Varying a minibinder against bacteriophage Gp15

The target is the bacteriophage Gp15 protein from Eubacteriales, and the sequence used here may be just one domain of it. The site consists mainly of a helical stretch and the loop that follows, where polar groups mix with hydrophobic side chains.

The target sequence: MMKWSVTFDRLPSTATIGGVVYDVAFGYRTMMAAEIEMFRQDISDEQKMLNALNLFYVRNIPPDLDAAVDYMLWFHRGGEPARKGGGSKRRTTRRGYCFLKDAPLIYAAFRQQYGINLRQTPNDSLHWWEFLAMFEALDENTRMAKVMYWRTCDTKGMGKEQKAYIKQMRTLYSLEEPQATMDSRLRLAKRNADMRAYVKRRMEECQNG

The starting design, a 73-residue minibinder: MSEEAERFFNNLVVVLEYVLKFIMKKSDDPEAVYKKYLELLPEAKEHISKATNKEEFFKRQLKMYEKVISELM

Structure prediction before any mutation:
């Protein structure tokens, strides 16, 4: 059962960790930027994590980094609990959207369905959870919702012609980045930060030297 | 040092001390590792303080992260 109501509950703007209150950047543009950082392919995992945490925690990152990451991920999920068993599954290998590559489609969808001009909607005027609710409720008539469906749908049981069409659409709207969830990317980045000091860096330097 | 420079430096320290736990755990001399880490912090602070915009703060913070980790291994 959902424990949050976007309409009736006060939306979170702070994290309480170890009895200390930390301001968080609750605006939708900041959360989009943090996600984009975590999926970059041109920087190390440690850099991705540092960039995302710097964006999310307005002042100081909580010294309890494990708790800070857990809160950021909880916030990113719209307050939903993390899924059990984070192993590779067919659904988790297909990302349905990319805020960077799909920006024009998301802009058009919000114009079409809500009459909202995201280019003129300030970051702090639309809470991430409000944005998420609207994004997840995008009608199937929007191109963004169609693209997300094509990228992620289960084609089992479809006829040959429909499967061929889905394959064509997946190629046309391909996301060339590795498929992963925000949870899996941030948790991997945190683990790699500690492993880099012992193994990964030494192997990379030896193999590249 | 500006408030923004101080924020980026402090956040670097948070992440470095997290990673430091694992470096020190594997080290034959954890106290020496921590002492060397402390010796590198003034350089990191100075480098970050030179930034004039947010993109530079990110770049300088990342550069100092890489340098400090490299020096400790």
């Amino acid at each position: 059962m959902m424990k949050w109501s976007v309409t009736f509950d006060r939306l979170p703007s702070t994290a309480t960790i170890g009895g200390v209150v930390y301001d968080v950047a609750f605006g939708y543009r900041t959360m989009m930027a943090a996600e984009i950082e975590m999926f970059r392919q041109d920087i190390s995992d440690e850099q991705k994590m540092l960039n995302a945490l710097n964006l999310f925690y307005v002042r100081n990152i909580p010294p309890d980094l494990d708790a800070a990451v857990d809160y950021m991920l909880w916030f990113h999920r719209g307050g939903e609990p993390a899924r059990k068993g984070g192993g590779s599954k067919r659904r988790t290998t297909r990302r349905g959207y990319c805020f960077l590559k799909d920006a024009p489609l998301i802009y058009a969808a919000f114009r079409q369905q809500y009459g909202i001009n995201l280019r003129q909607t300030p970051n702090d005027s639309l809470h991430w959870w409000e944005f998420l609710a609207m994004f997840e409720a995008l009608d199937e008539n929007t191109r963004m919702a169609k693209v997300m469906y094509w990228r992620t749908c289960d084609t089992k049981g479809m006829g040959k012609e429909q499967k061929a069409y889905i394959k064509q659409m997946r190629t046309l709207y391909s996301l060339e980045e590795p498929q992963a969830t925000m949870d899996s990317r941030l948790r991997l980045a945190k683990r790699n930060a500690d492993m880099r000091a012992y193994v990964k860096r030494r192997m990379e330097e030896c193999q590249n030297g | 040092m500006s408030e923004e420079a101080e924020r980026f430096f402090n956040n670097l320290v948070v992440v470095l001390e997290y990673v430091l736990k694992f470096i020190m755990k594997k080290s034959d001399d954890p106290e020496a590792v921590y002492k060397k880490y402390l010796e590198l912090l003034p350089e990191a602070k100075e480098h970050i303080s030179k930034a004039t915009n947010k993109e530079e703060f990110f770049k300088r913070q990342l550069k100092m992260y890489e340098k400090v980790i490299s020096e400790l291994m």

Every structure and outcome below is computed, and none has been measured in a lab.

The binder starts with two helices against the site. On helix 1, Arg7 and Asn11 make hydrogen bonds, while Phe8, Val14, Val15 and Tyr18 provide packing. Helix 3 adds Phe58, Gln61, Leu62 and Tyr65, which lie along the target from Glu46 to Leu55. Each trial makes one mutation in the template, meaning the best design so far, and is judged against it.

Trial 1 is Phe22Leu, at a helix 1 position with no stable contact with the target. Predicted affinity falls, and the variant cannot be placed on the target with confidence. The ring may support the binder's own fold, but the contacts offer no explanation.

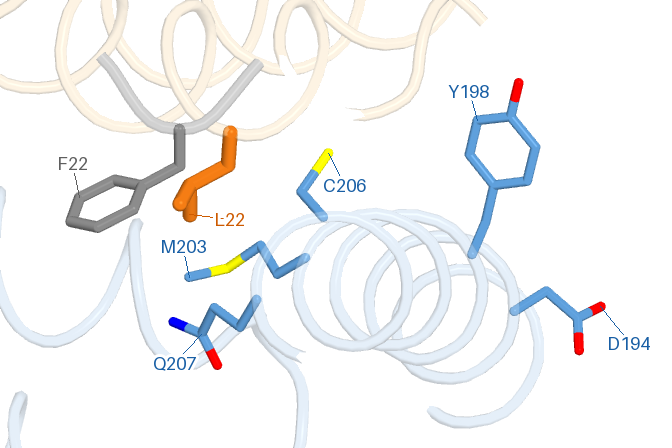
Phe22Leu, with the old side chain in gray, the new one in orange, and target residues including Asp194, Tyr198 and Met203 in blue. Each close-up shows one of several predicted models, with close polar atoms joined by dashes; the text counts only contacts that most of the models share.

Trial 2, Arg7Tyr, replaces an arginine that hydrogen bonds to the backbone of target Asn54, Tyr57, Val58 and Arg59, and also rests against Arg59. The variant is expected to be a weaker binder. No reliable pose emerges, probably because a single tyrosine hydroxyl cannot reach several backbone carbonyls as arginine's guanidinium group can.

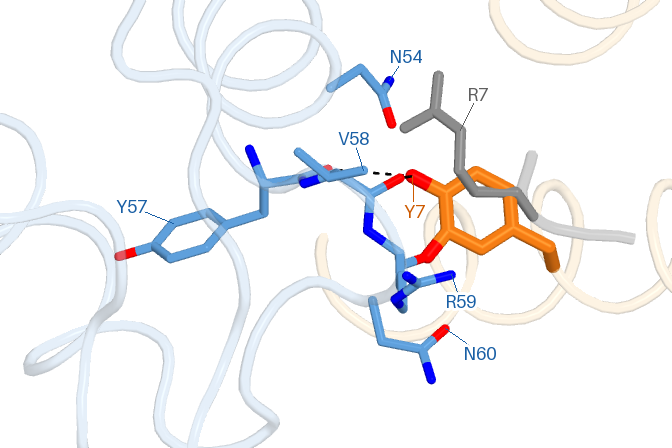
Arg7Tyr beside target Asn54 and the loop from Tyr57 to Asn60.

In trial 3, Glu66Tyr changes a helix 3 residue that only grazes target Ser44 and Gln47. The modelled interface deteriorates. The binder's placement is uncertain, and although a bulky ring may fit this polar edge poorly, such light contacts say little about the cause.

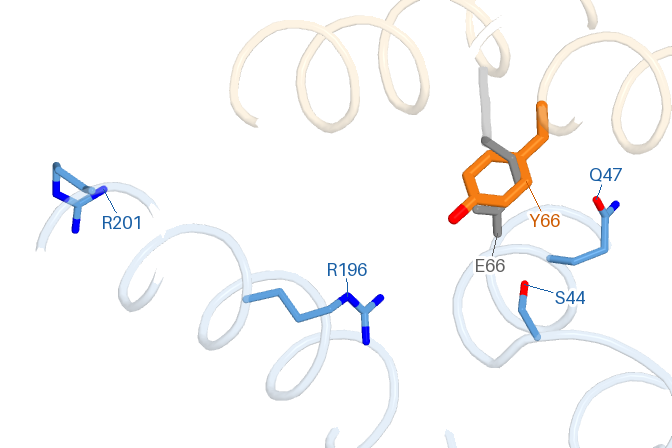
Glu66Tyr with target Ser44, Gln47, Arg196 and Arg201.

Trial 4 makes Met24Trp in helix 1, where the methionine has no lasting partner on the target. The mutation is predicted to impair binding, and it yields no trustworthy pose. Tryptophan's bulk could disturb how the binder's helices fit together.

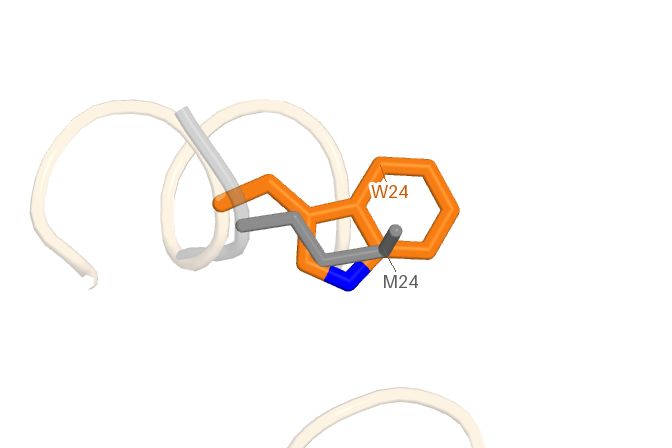
Met24Trp laid onto the template's pose, with no target residue close enough to draw.

Trial 5 is Lys21Phe, at another helix 1 position without a consistent target contact. Predicted affinity drops, and the binding geometry is unresolved. No lost contact of the lysine accounts for this.

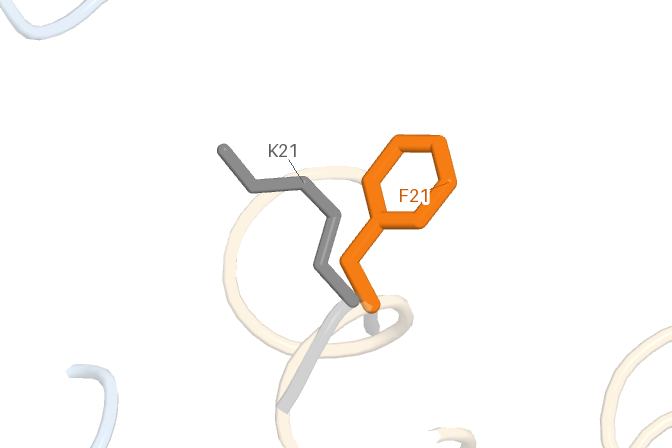
Lys21Phe overlaid on the template's pose, with no target residue in range.

Trial 6, Glu3Tyr, alters the start of helix 1, where the glutamate does not steadily engage the target. The modelled interface improves greatly, and this variant becomes the template. Tyr3 only brushes target Val58 and Arg59, but the binder shifts, bringing its Val19 against target Met195 and its Met73 against target Arg191. The gain may owe more to this repositioning than to the ring's own contacts.

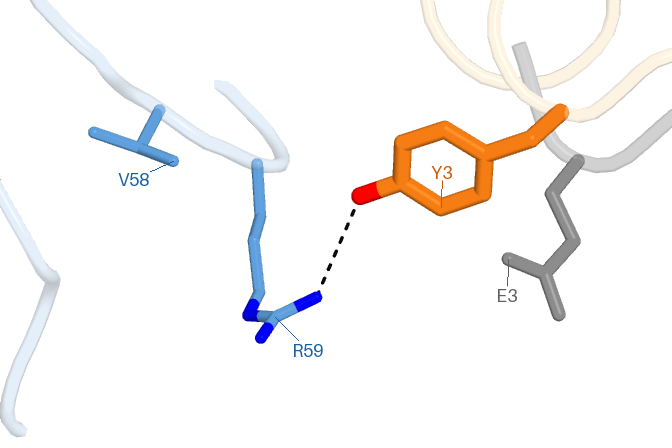
Glu3Tyr next to target Val58 and Arg59.

Trial 7 reverses a charge on helix 3 with Glu71Lys, at a residue lacking any regular target contact. Predicted affinity falls sharply. Lys71 finds no partner either, but the pose moves and binder Val19 and Met73 lose their new packing. The change in charge may act indirectly, by altering which placement is favored.

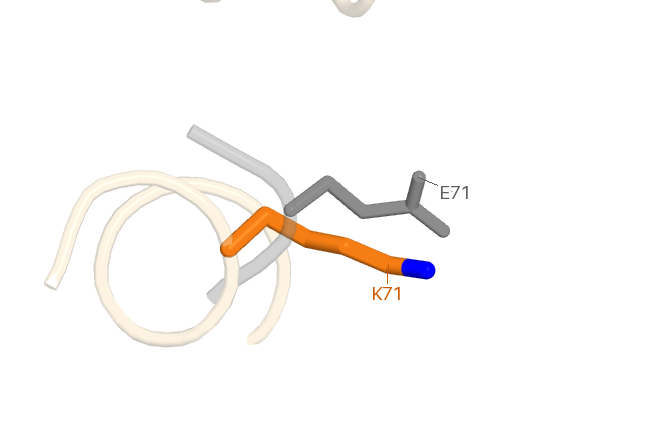
Glu71Lys, with no target residue near enough to show.

Trial 8 is Arg7Asp. In the current template, the arginine lies against target Arg59 and bonds to the backbone of Asn54, Tyr57 and Arg59. The result is expected to be a much weaker binder, and it has no dependable pose. Aspartate is short and cannot donate hydrogen bonds to carbonyls, so, as with tyrosine, the likely problem is the loss of arginine's multiple donors.

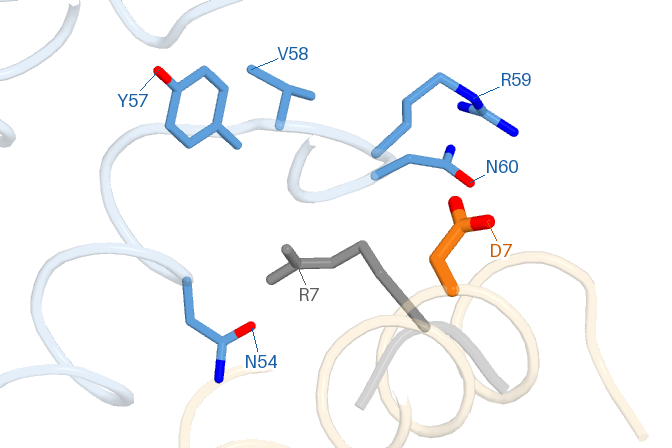
Arg7Asp with target Asn54, Tyr57, Val58, Arg59 and Asn60.

In trial 9, Lys54Trp replaces a helix 3 lysine that holds no persistent contact with the target. The modelled interface deteriorates badly, leaving the binder without a clear placement. A large indole might crowd the neighboring interface, though the contacts do not establish that.

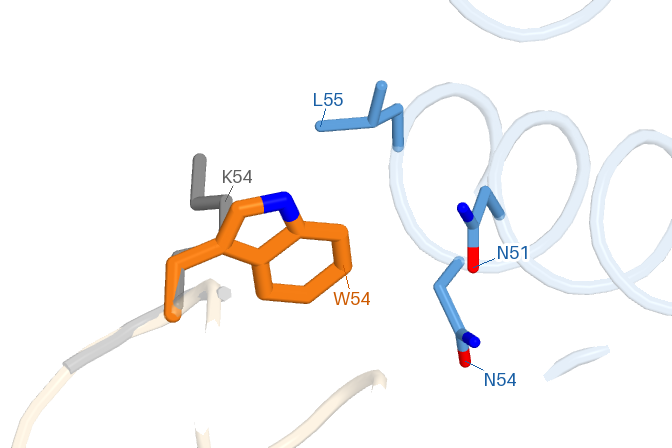
Binder Lys54Trp laid onto the template's pose, near target Asn51, Asn54 and Leu55.

Trial 10, Val14Phe, enlarges a helix 1 side chain that sits against target Ile61. This is predicted to impair binding severely. No convincing pose is found, which suggests that a space suited to valine cannot take a phenyl ring.

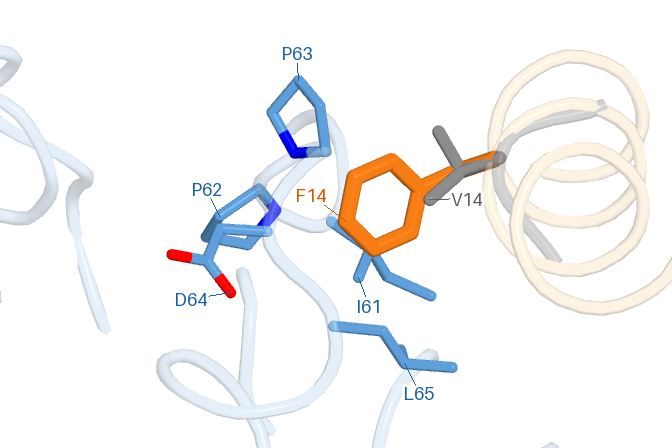
Val14Phe overlaid on the template's pose, with target residues Ile61 through Leu65.

Trial 11 puts a charge at the same contact with target Ile61, through Val14Glu. Predicted affinity falls steeply, and the pose is again uncertain. Burying a carboxylate against isoleucine is probably costly. Together, the two substitutions suggest that position 14 needs to be both compact and nonpolar.

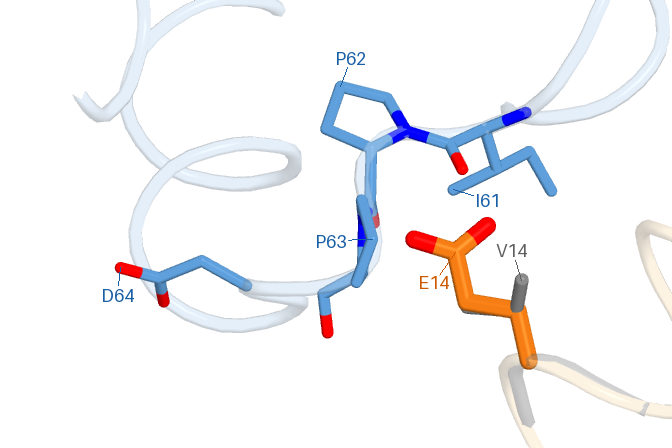
Val14Glu on the template's pose, with target Ile61, Pro62, Pro63 and Asp64.

Trial 12 is Leu62Phe, on helix 3, where the leucine touches target Gln47 and Leu50. The variant is expected to be a much stronger binder and takes over as the template. Phe62 lies against target Glu46 and Gln47, and the binder moves so that its Phe58 reaches target Glu37. The packing by binder Val19 and Met73 disappears, as does the bond from Arg7 to the target's Arg59 backbone. The broad ring may seat helix 3 better on the carbon portions of these polar side chains, outweighing those losses.

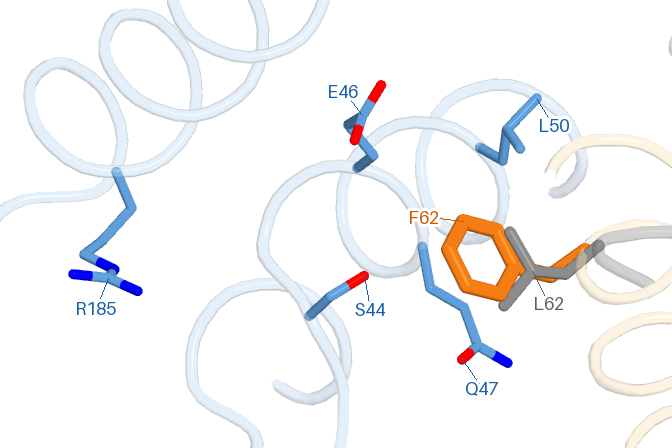
Leu62Phe among target Ser44, Glu46, Gln47, Leu50 and Arg185.

In trial 13, Phe8Lys removes a helix 1 ring that leans on target Asn54. The modelled interface deteriorates markedly, with no reliable pose. Binder Asn11 and Gln61 hydrogen bond to that same asparagine in the starting design, so the ring may shelter a polar network in a way that a flexible, charged lysine cannot.

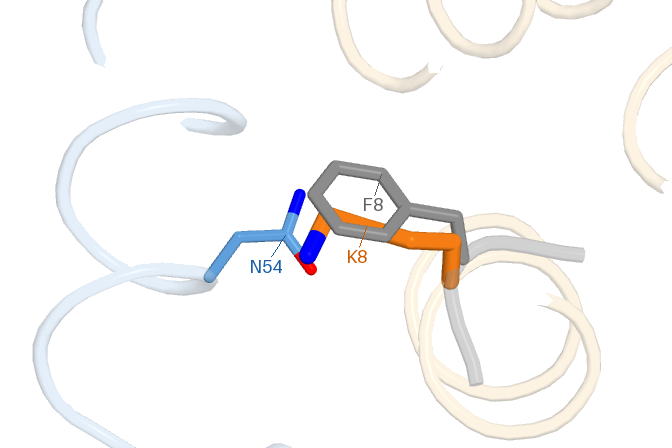
Phe8Lys beside target Asn54.

Trial 14 makes Tyr18Asp. In this template, the helix 1 tyrosine contacts target Leu65 and hydrogen bonds to Lys190 and Asp194. A large fall in predicted affinity follows, and the binder cannot be positioned confidently. Aspartate probably lacks the surface and reach for these contacts, and nearby acidic target residues may repel it.

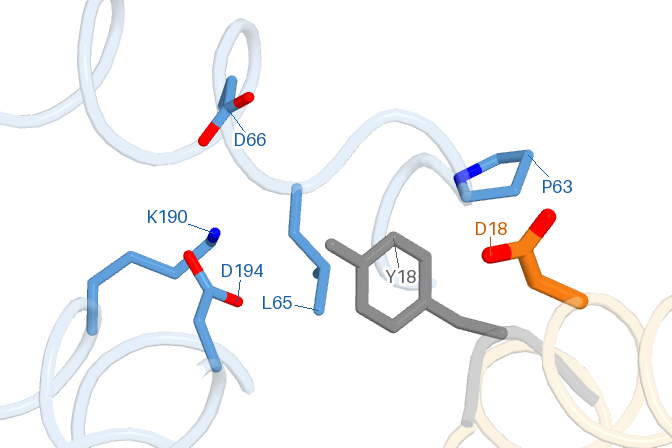
Tyr18Asp with target Pro63, Leu65, Asp66, Lys190 and Asp194.

Trial 15, Lys63Glu, reverses the charge of a helix 3 residue with no stable target partner. The mutation is predicted to improve binding and is carried into the template. Glu63 makes no regular contact either, but the pose adjusts. Binder Arg7 trades its backbone bond with target Val58 for one with Arg59, and binder Tyr18 settles against target Asp66. The benefit appears indirect, perhaps electrostatic.

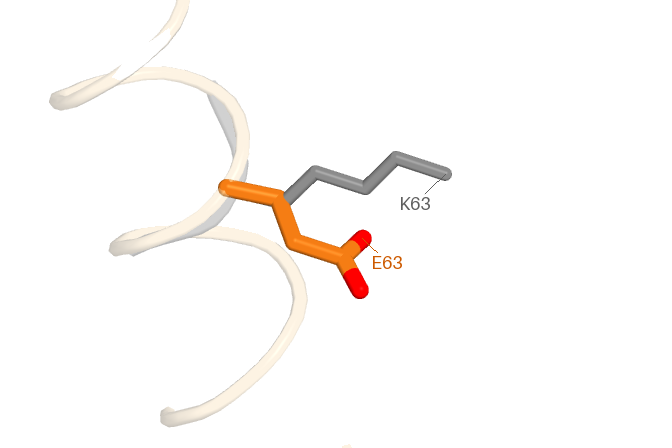
Lys63Glu, with no target residue within drawing distance.

Trial 16 adds a hydroxyl with Phe58Tyr, on a helix 3 ring that touches target Glu37, Asn51 and Leu55. Predicted affinity falls. Tyr58 keeps the Asn51 and Leu55 contacts but exchanges Glu37 for Asn54. As the pose shifts, binder Glu55 loses its salt bridge to target Arg40, along with an unfavorable approach to Glu37. Making room for the hydroxyl may push the helix out of its preferred position.

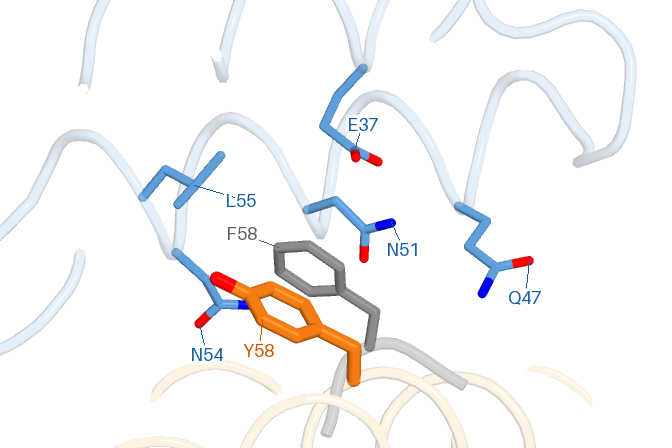
Phe58Tyr with target Glu37, Gln47, Asn51, Asn54 and Leu55.

Trial 17, Tyr3Glu, restores the original residue where the tyrosine lightly touches target Val58 and Arg59. Predicted affinity is about unchanged, and the template keeps Tyr3. Glu3 has no steady partner, and binder Arg7 loses its bond to the target's Arg59 backbone. Meanwhile, binder Glu66 gains a salt bridge with target Arg187 and packing against Arg191. The tyrosine that helped so much in trial 6 seems dispensable once Phe62 and Glu63 are present, a reminder that a mutation's value can depend on its background.

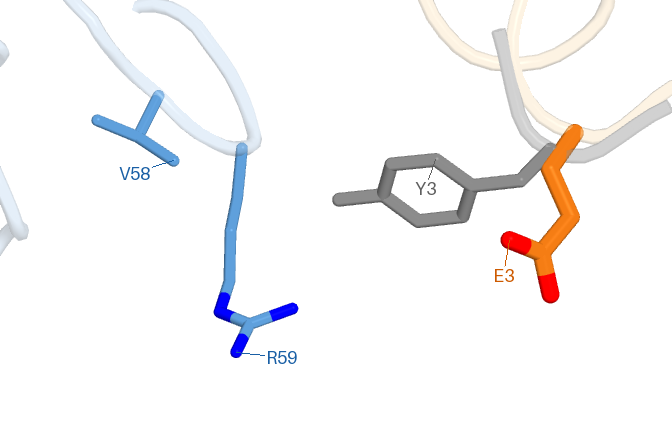
Tyr3Glu beside target Val58 and Arg59.

The best design overall is the one from trial 15, which carries Glu3Tyr, Leu62Phe and Lys63Glu. It is expected to be a much stronger binder than the starting design, and its interface is modelled with confidence.

Its sequence: MSYEAERFFNNLVVVLEYVLKFIMKKSDDPEAVYKKYLELLPEAKEHISKATNKEEFFKRQFEMYEKVISELM

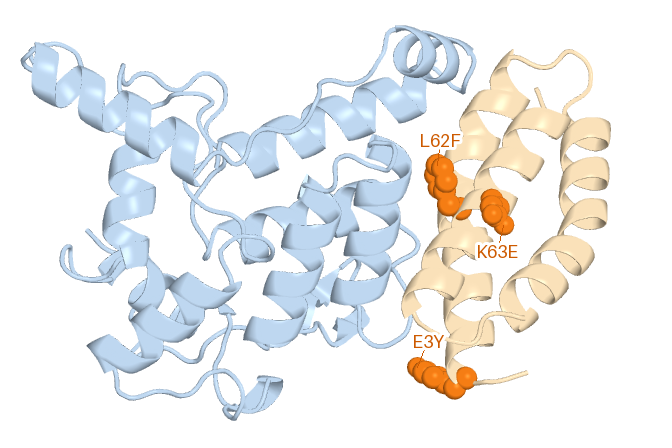
The whole final complex, with the target in pale blue, the binder in pale orange, and side chains that differ from the start as orange spheres.

Against this target, the predictions favor hydrogen bonds surrounded by closely fitted packing. On helix 1, they favor arginine at position 7, whose donors reach the backbone of target Asn54, Tyr57 and Arg59. They also prefer an aromatic ring at 8 against target Asn54, a compact nonpolar residue at 14 against Ile61, and tyrosine at 18 against Leu65 and Asp66. Binder Asn11 and Gln61 hydrogen bond to target Asn54, and binder Val15 covers target Leu50 and Leu65, although no trial varies these three.

On helix 3, the predictions favor phenylalanine over tyrosine at 58 and over leucine at 62, with Glu55 placed to pair with target Arg40. Glutamate fares better than lysine at 63 and 71, apparently without direct contact, while position 3 accepts tyrosine or glutamate in the final background. The changes they disfavor are replacing Arg7, putting charge at 8, 14 or 18, enlarging Val14 and trimming Phe22. New aromatic rings at 21, 24, 54 and 66 also lower predicted affinity, so a position with little target contact is not necessarily free to change.